The target was a JAB domain-containing protein from Alphaproteobacteria.

Target sequence: MQPLIDLYLEGHTVERCGFIFRDGSIVEIDNVHSEPERGFRMDPKQILEHVDNPDLVGTWHTHPGGDPNLSQEDYAGFLSWPHLEHHIVGELRGTPTVESFVIDNGLVLKK

Starting nanobody, numbered sequentially: QVQLQESGGGLVQAGGSLRLSCAASGRTEYVFIMGWFRQAPGKEREFVAAINTRSGYTYDADSVKGRFAISRDNAKNTVYLQMNSLKPEDTAVYYCAAGEGFPFGSTNDKDNYWGQGTQVTVSS

A model of the two together, with the target as the first chain:
């Protein structure tokens, strides 16, 4: 997941988010959350541009200055899209780290 | 700009069945998730089931797995909750919800559209 690490290292203070595709490419979606330093909400118009693409395989978002662990909001969001893999980019002991999650039988599992 | 109308609630004996409906109208092209929450008196609102309107994938709460099934009629922008083997603890107001984005499941009105609720009462 080096492209997500590279994106994280650009040094933004707001959460960033988007999609990942079968060929490994990523697309950024605008974060339209009212408090983007504390959470993310993908722009619905941009979701619509990609949601029916058969090569769409996952989501990603960043936790600037935070760990890549699930928040309660992340947990609920991931369960609503159970066919996708979900990726969080954050820091473990100051090291940029990607954690990946899958849904199995209604549970969010770290991959 | 999305309106949700629930129907199908009522009184039923334990072991019985009900089917709830929720019809969506308005600007529904951005509604990617629809689902059901419920709230019993004195308890917090809890998630019941959801369906992704594009992929058709569903998710059910553990408390209703095997008894409830969510489904959707794409042509009518309507979701259904088939409730079988009902128990007195299923008694609650059931709310339809629709989400325009990622994530879904927030109880904040800014993030989701909500119906008015329909009462389900299961007698012993």
């Amino acid at each position: 997941m080096q492209p997500l690490i590279d994106l994280y290292l650009e040094g933004h203070t707001v959460e960033r988010c988007g999609f990942i595709f079968r060929d490994g490419s990523i697309v950024e979606i605008d974060n339209v959350h009212s408090e983007p330093e504390r959470g993310f909400r993908m722009d619905p118009k941009q979701i619509l541009e990609h949601v029916d693409n058969p090569d769409l395989v996952g989501t990603w978002h960043t936790h600037p200055g935070g760990d890549p662990n699930l928040s309660q909001e992340d947990y609920a969001g991931f369960l609503s899209w159970p066919h996708l893999e979900h990726h969080i980019v954050g820091e473990l002991r100051g090291t940029p780290t990607v954690e990946s999650f899958v849904i199995d039988n209604g549970l969010v599992l770290k991959k | 700009q999305v309106q949700l109308q629930e129907s199908g609630g009522g009184l039923v004996q334990a072991g019985g069945s009900l089917r709830l409906s929720c019809a969506a109208s308005g600007r529904t092209e951005y509604v990617f998730i629809m689902g059901w929450f419920r709230q019993a008196p004195g308890k917090e609102r809890e998630f019941v089931a959801a369906i992704n309107t594009r992929s058709g994938y569903t998710y059910d709460a553990d408390s209703v797995k095997g008894r409830f099934a969510i489904s959707r009629d794409n042509a009518k922008n309507t979701v259904y909750l088939q409730m079988n083997s009902l128990k007195p603890e299923d008694t609650a107001v059931y709310y339809c919800a629709a989400g325009e984005g990622f994530p879904f499941g927030s109880t904040n009105d800014k993030d989701n559209y909500w119906g008015q609720g329909t009462q389900v009462t299961v007698s012993s």

All structures were computed rather than measured, as was every judgment of whether an edit strengthened, weakened or preserved binding.

## Round 1

The CDR2 edit p.Ser55Phe was predicted to be advantageous. Serine had touched only target His83, whereas phenylalanine also reached target Val51, suggesting that a large nonpolar ring could bridge these two loop residues. Several contacts elsewhere also shifted. This variant became the incumbent.

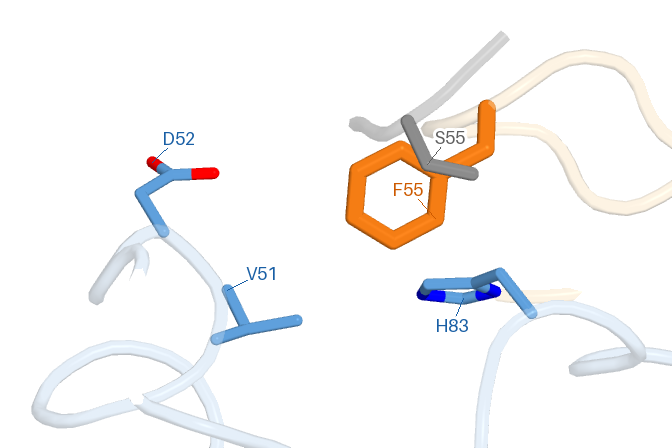
Edit p.Ser55Phe with target Val51, Asp52 and His83, showing the old side chain in gray, the new in orange and target residues in blue. Throughout, dashed lines are the polar contacts of just the one model drawn; the discussion ignores those that don't recur across predictions.

## Round 2

Together, p.Ile33Arg, p.Asn52Leu and p.Gly105Thr were predicted to be severely damaging and were discarded. Binder Asn52 had hydrogen-bonded to the backbone of target Ser80, which a leucine side chain cannot do. Binder Ile33 and Gly105 had only grazed target Ser80 and Glu73, respectively. No reliable complex was modelled, and the cause remained unresolved.

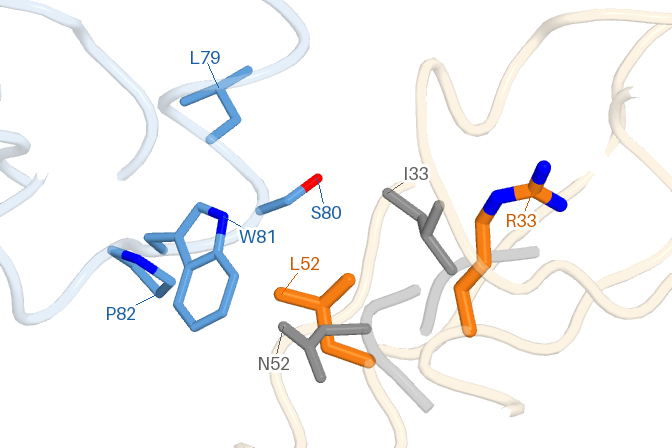
Edits p.Asn52Leu and p.Ile33Arg with target Leu79, Ser80, Trp81 and Pro82.

## Round 3

In CDR1, p.Ile33Gln was predicted to be tolerated. Glutamine replaced a marginal contact with closer packing and a hydrogen bond to target Ser80. The cost of stripping water from its amide may have offset that bond. The incumbent was retained.

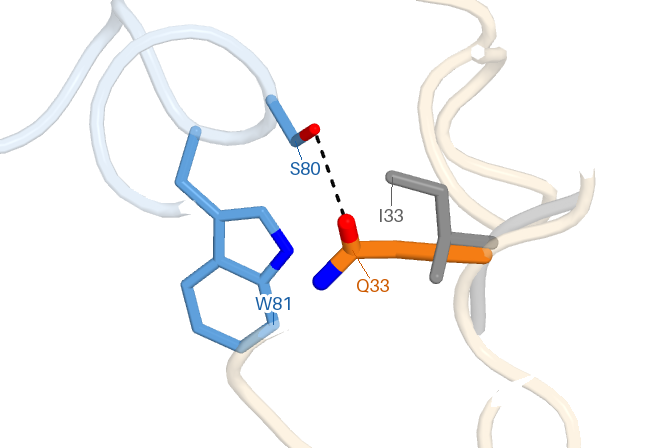
Edit p.Ile33Gln with target Ser80 and Trp81.

## Round 4

The CDR3 edit p.Asn108Ser was predicted to be tolerated and was not carried forward. Neither side chain made lasting contact with the target, consistent with a position outside the interface.

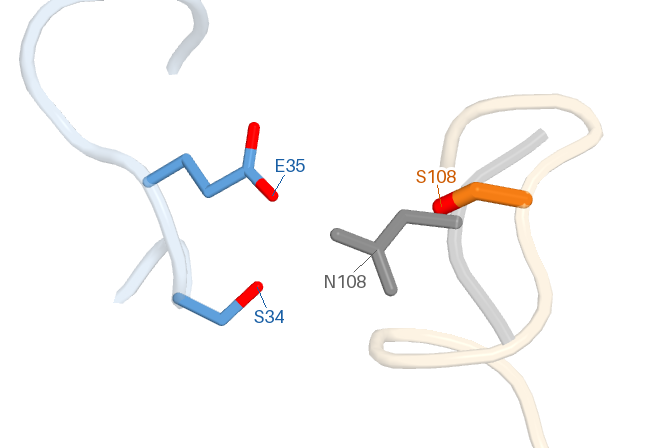
Edit p.Asn108Ser with target Ser34 and Glu35.

## Round 5

Also in CDR3, p.Phe102Leu was predicted to be tolerated. Leucine still lay against target Phe40, Met42 and Trp81 and kept the main-chain hydrogen bond to Met42, but no longer reached Gly77 or Phe78. A smaller hydrophobic side chain apparently sufficed in this pocket. The incumbent kept Phe102.

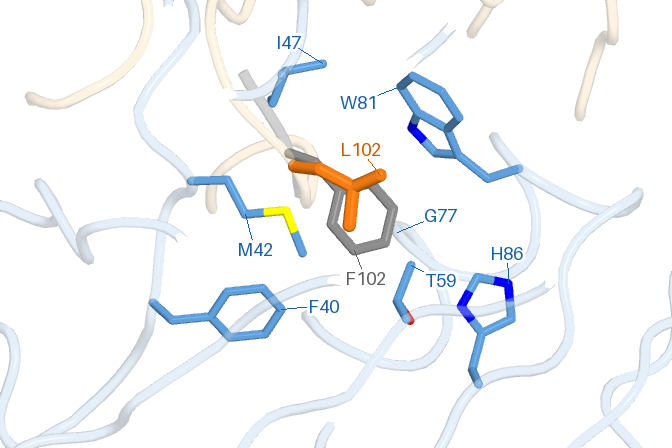
Edit p.Phe102Leu with target Phe40, Met42, Ile47, Thr59, Gly77, Trp81 and His86.

## Round 6

The combination of p.Tyr57Asp, p.Tyr59Val and p.Pro103Phe was predicted to be damaging and was rejected. In CDR2, Asp57 kept target Pro82 but lost His83, while Val59 still touched target Leu79. In CDR3, Phe103 gained target Gly77 and Phe78 but lost the backbone hydrogen bond to Arg41. Its neighbour Phe102 lost contact with target Phe40 and its bond to Met42. Crowding in CDR3 or reduced aromatic surface in CDR2 could have been responsible.

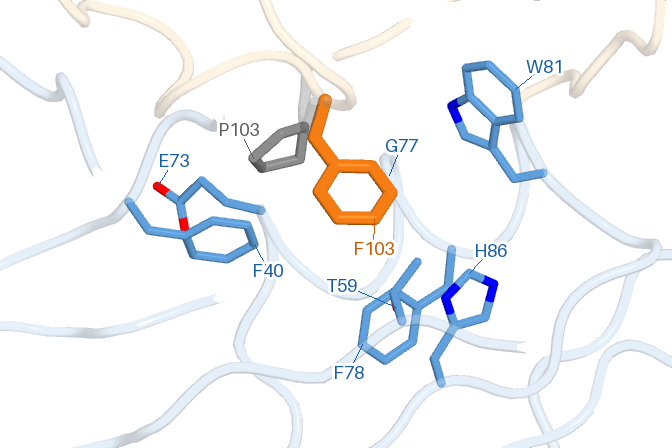
Edit p.Pro103Phe with target Phe40, Thr59, Glu73, Gly77, Phe78, Trp81 and His86.

## Round 7

Combining p.Tyr30Asn, p.Tyr57Glu and p.Gly105Ala was predicted to be severely damaging, and the incumbent stood. Binder Tyr30 had rested on Pro44, Lys45 and Leu48 of a target helix, and Tyr57 on target Pro82 and His83. The variant could not be placed with confidence. Losing two aromatic rings was a plausible cause, although the methyl group added at position 105, near target Glu73, could not be excluded.

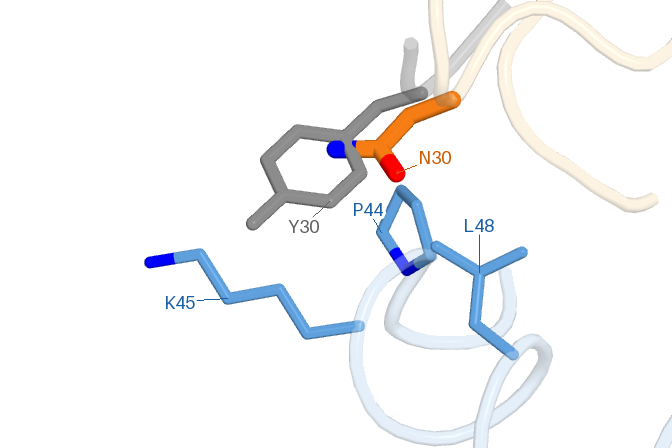
Edit p.Tyr30Asn with target Pro44, Lys45 and Leu48.

## Round 8

On its own, p.Pro103Leu was predicted to be tolerated. Leucine kept target Phe40 and added Glu73 and Gly77, but hydrogen bonds to target Arg41 and Met42 disappeared. The extra packing may have balanced those losses. The edit was not adopted.

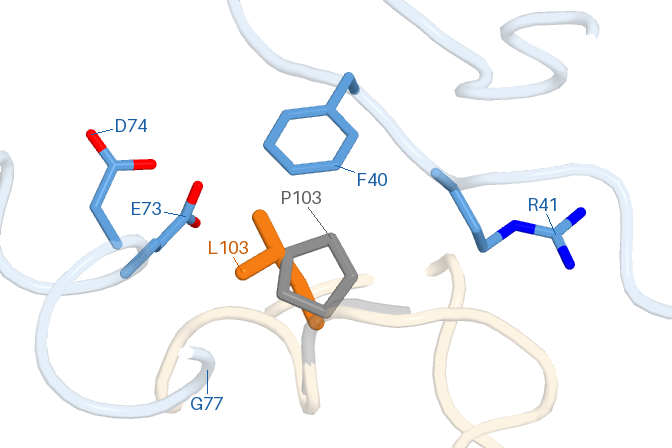
Edit p.Pro103Leu with target Phe40, Arg41, Glu73, Asp74 and Gly77.

## Round 9

The set p.Arg54Ser, p.Phe102Met and p.Phe104Leu was predicted to be severely damaging and was dropped. In CDR2, Ser54 lost arginine's salt bridge to target Asp52 and its packing against Val51. Binder Met102 kept target Phe78 and Trp81 and reached Thr59, but lost Phe40, Met42 and Gly77. Binder Leu104 lost phenylalanine's faint contacts with target Glu73 and Gly77. Both the missing charge pair and the altered pocket contacts may have contributed.

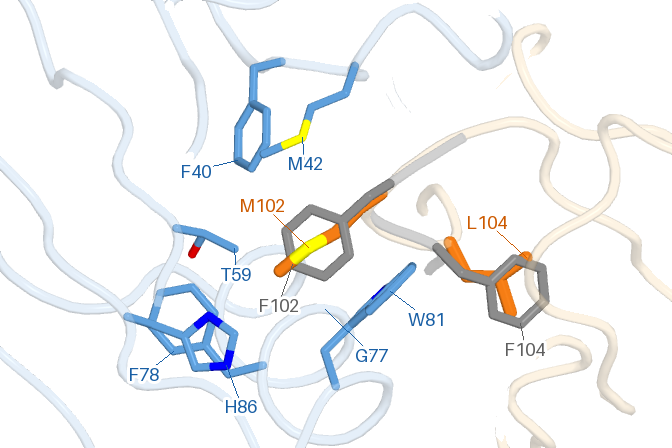
Edits p.Phe102Met and p.Phe104Leu with target Phe40, Met42, Thr59, Gly77, Phe78, Trp81 and His86.

## Round 10

Introduced together, p.Tyr59Asp, p.Pro103Arg and p.Asp111Tyr were predicted to be severely damaging and were not kept. Binder Tyr59 and Pro103 had contacted hydrophobic target Leu79 and Phe40, respectively, and Asp111 had hydrogen-bonded to target Ser34. Charges beside nonpolar surfaces may have been unfavourable, but without a dependable model of the complex this remained conjecture.

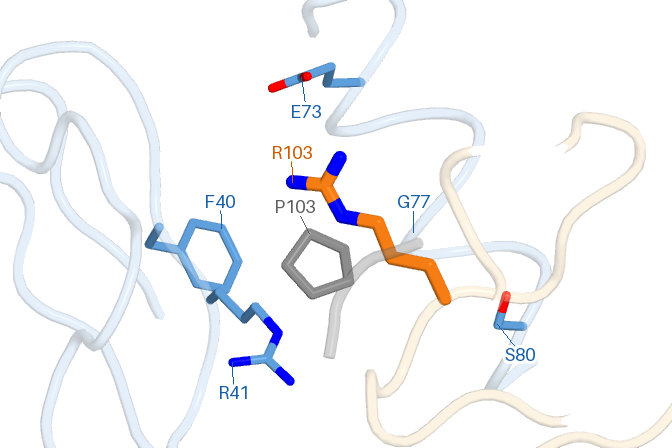
Edit p.Pro103Arg with target Phe40, Arg41, Glu73, Gly77 and Ser80.

## Round 11

The CDR3 edit p.Thr107Ser was predicted to be tolerated, leaving the incumbent in place. Neither residue engaged the target consistently. Binder Asp111 and Asn112 each lost a hydrogen bond, to target Ser34 and Arg41 respectively, at no evident cost.

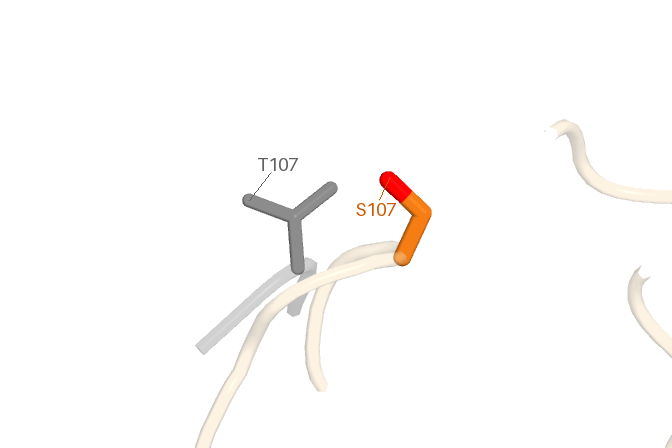
Edit p.Thr107Ser, with the old binder laid onto the new pose and no target residue near enough to draw.

## Round 12

In CDR2, p.Tyr57Trp was predicted to be damaging and was rejected. Tryptophan contacted target Pro82 and His83 just as tyrosine had, so the contacts did not explain the result.

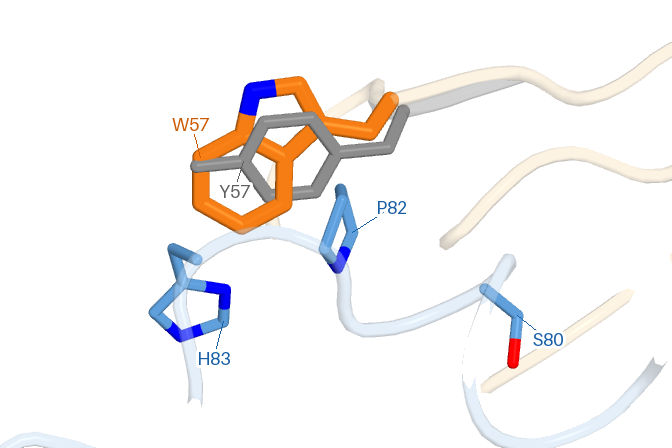
Edit p.Tyr57Trp with target Ser80, Pro82 and His83.

## Round 13

The edit p.Pro103Thr was predicted to be advantageous. Threonine gave up proline's contacts with target Phe40 and Arg41, instead touching Gly77 and hydrogen-bonding to its backbone. Binder Phe32 and Phe55 gained contact with target Trp81, and Phe102 lost its bond to Met42. Leucine had produced those same shifts without benefit, so threonine's small size and hydroxyl group probably suited the target helix around Gly77. This variant became the incumbent.

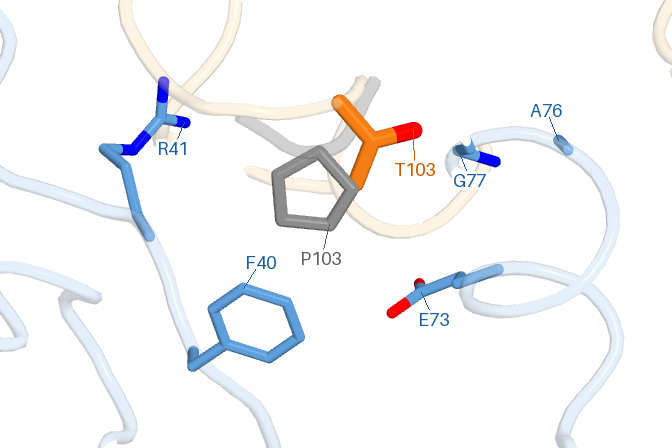
Edit p.Pro103Thr with target Phe40, Arg41, Glu73, Ala76 and Gly77.

## Round 14

Jointly, p.Ile33Gln, p.Tyr59Trp and p.Ser106Thr were predicted to be advantageous, and all three entered the incumbent. Binder Gln33 again hydrogen-bonded to target Ser80. Binder Trp59 covered target Leu79 and Ser80, whereas tyrosine had covered Tyr75, Ala76 and Leu79. In CDR3, Thr106 exchanged a backbone hydrogen bond to target Glu73 for packing, and Thr103 gained contact with Glu73 while losing its bond to Gly77. A closer fit along this helix may have helped, but no single edit could be credited.

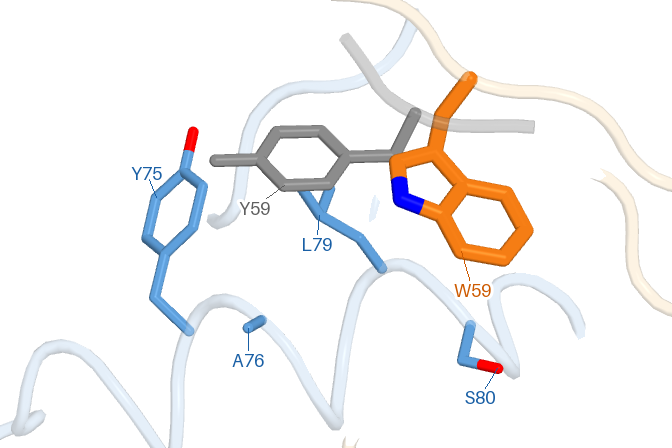
Edit p.Tyr59Trp with target Tyr75, Ala76, Leu79 and Ser80.

## Round 15

In CDR1, p.Phe32Ile was predicted to be damaging and was discarded. Phenylalanine had spanned target Pro44, Ile47, Leu48 and Trp81, but isoleucine reached only Ile47 and Trp81. Hydrophobicity alone seemed insufficient without the ring's breadth.

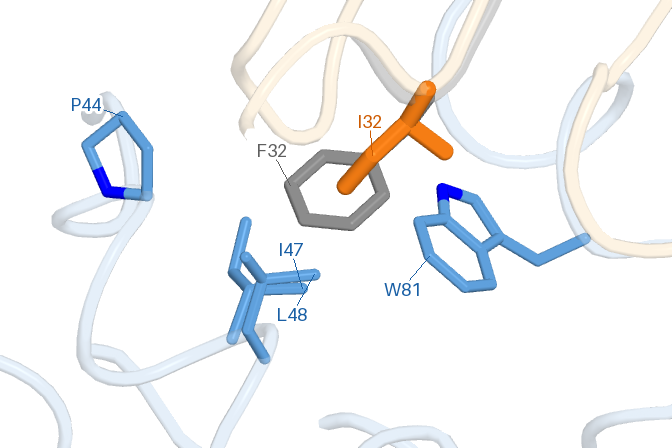
Edit p.Phe32Ile with target Pro44, Ile47, Leu48 and Trp81.

## Round 16

At the same position, p.Phe32Gly was predicted to be severely damaging, and the incumbent kept Phe32. Glycine made no steady contact with the target, and binder Thr103 lost target Glu73 and Gly77. The penalty grew as the side chain shrank, suggesting that Phe32 anchored the binder.

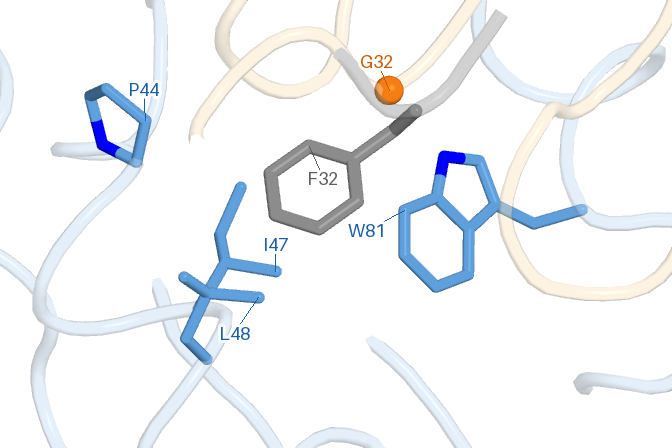
Edit p.Phe32Gly with target Pro44, Ile47, Leu48 and Trp81.

## Final design

The best design came from round 14 and carried p.Ile33Gln, p.Ser55Phe, p.Tyr59Trp, p.Pro103Thr and p.Ser106Thr. It was predicted to bind far better than the starting nanobody, with a confidently modelled interface.

Final sequence: QVQLQESGGGLVQAGGSLRLSCAASGRTEYVFQMGWFRQAPGKEREFVAAINTRFGYTWDADSVKGRFAISRDNAKNTVYLQMNSLKPEDTAVYYCAAGEGFTFGTTNDKDNYWGQGTQVTVSS

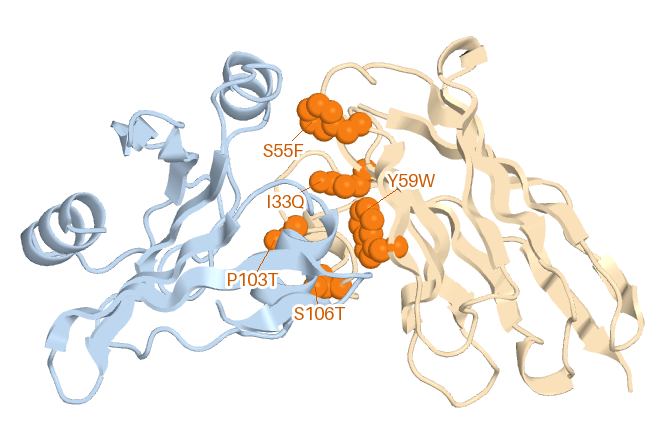
The whole final complex, with the target in pale blue, the binder in pale orange and side chains differing from the start as orange spheres.

The predictions favoured hydrophobic coverage around target Trp81. Binder position 32 needed a broad ring spanning Trp81 and the neighbouring helix. Position 102 accepted phenylalanine or leucine in the pocket lined by target Phe40, Met42 and Trp81. Phenylalanine was preferred to serine at binder position 55, across target Val51 and His83, and tyrosine to tryptophan at 57, against Pro82 and His83. Small, polar threonine was favoured at binder position 103, beside target Gly77.

Other contacts in the final model were not shown individually to help. Binder Tyr30 lay on target Pro44, Lys45 and Leu48, Trp59 on Leu79 and Ser80, and Thr106 on Glu73. Binder Gln33 and Asn52 hydrogen-bonded to target Ser80, while binder Arg54 and Glu100 formed salt bridges with target Asp52 and Arg41, respectively. Conservative edits at binder positions 107 and 108 made no predicted difference.

The predictions argued against shrinking binder Phe32 or enlarging Tyr57. More tentatively, because the evidence came from combined edits, they disfavoured removing Tyr30, Asn52 or Arg54, or placing charges at binder positions 33, 57, 59 and 103.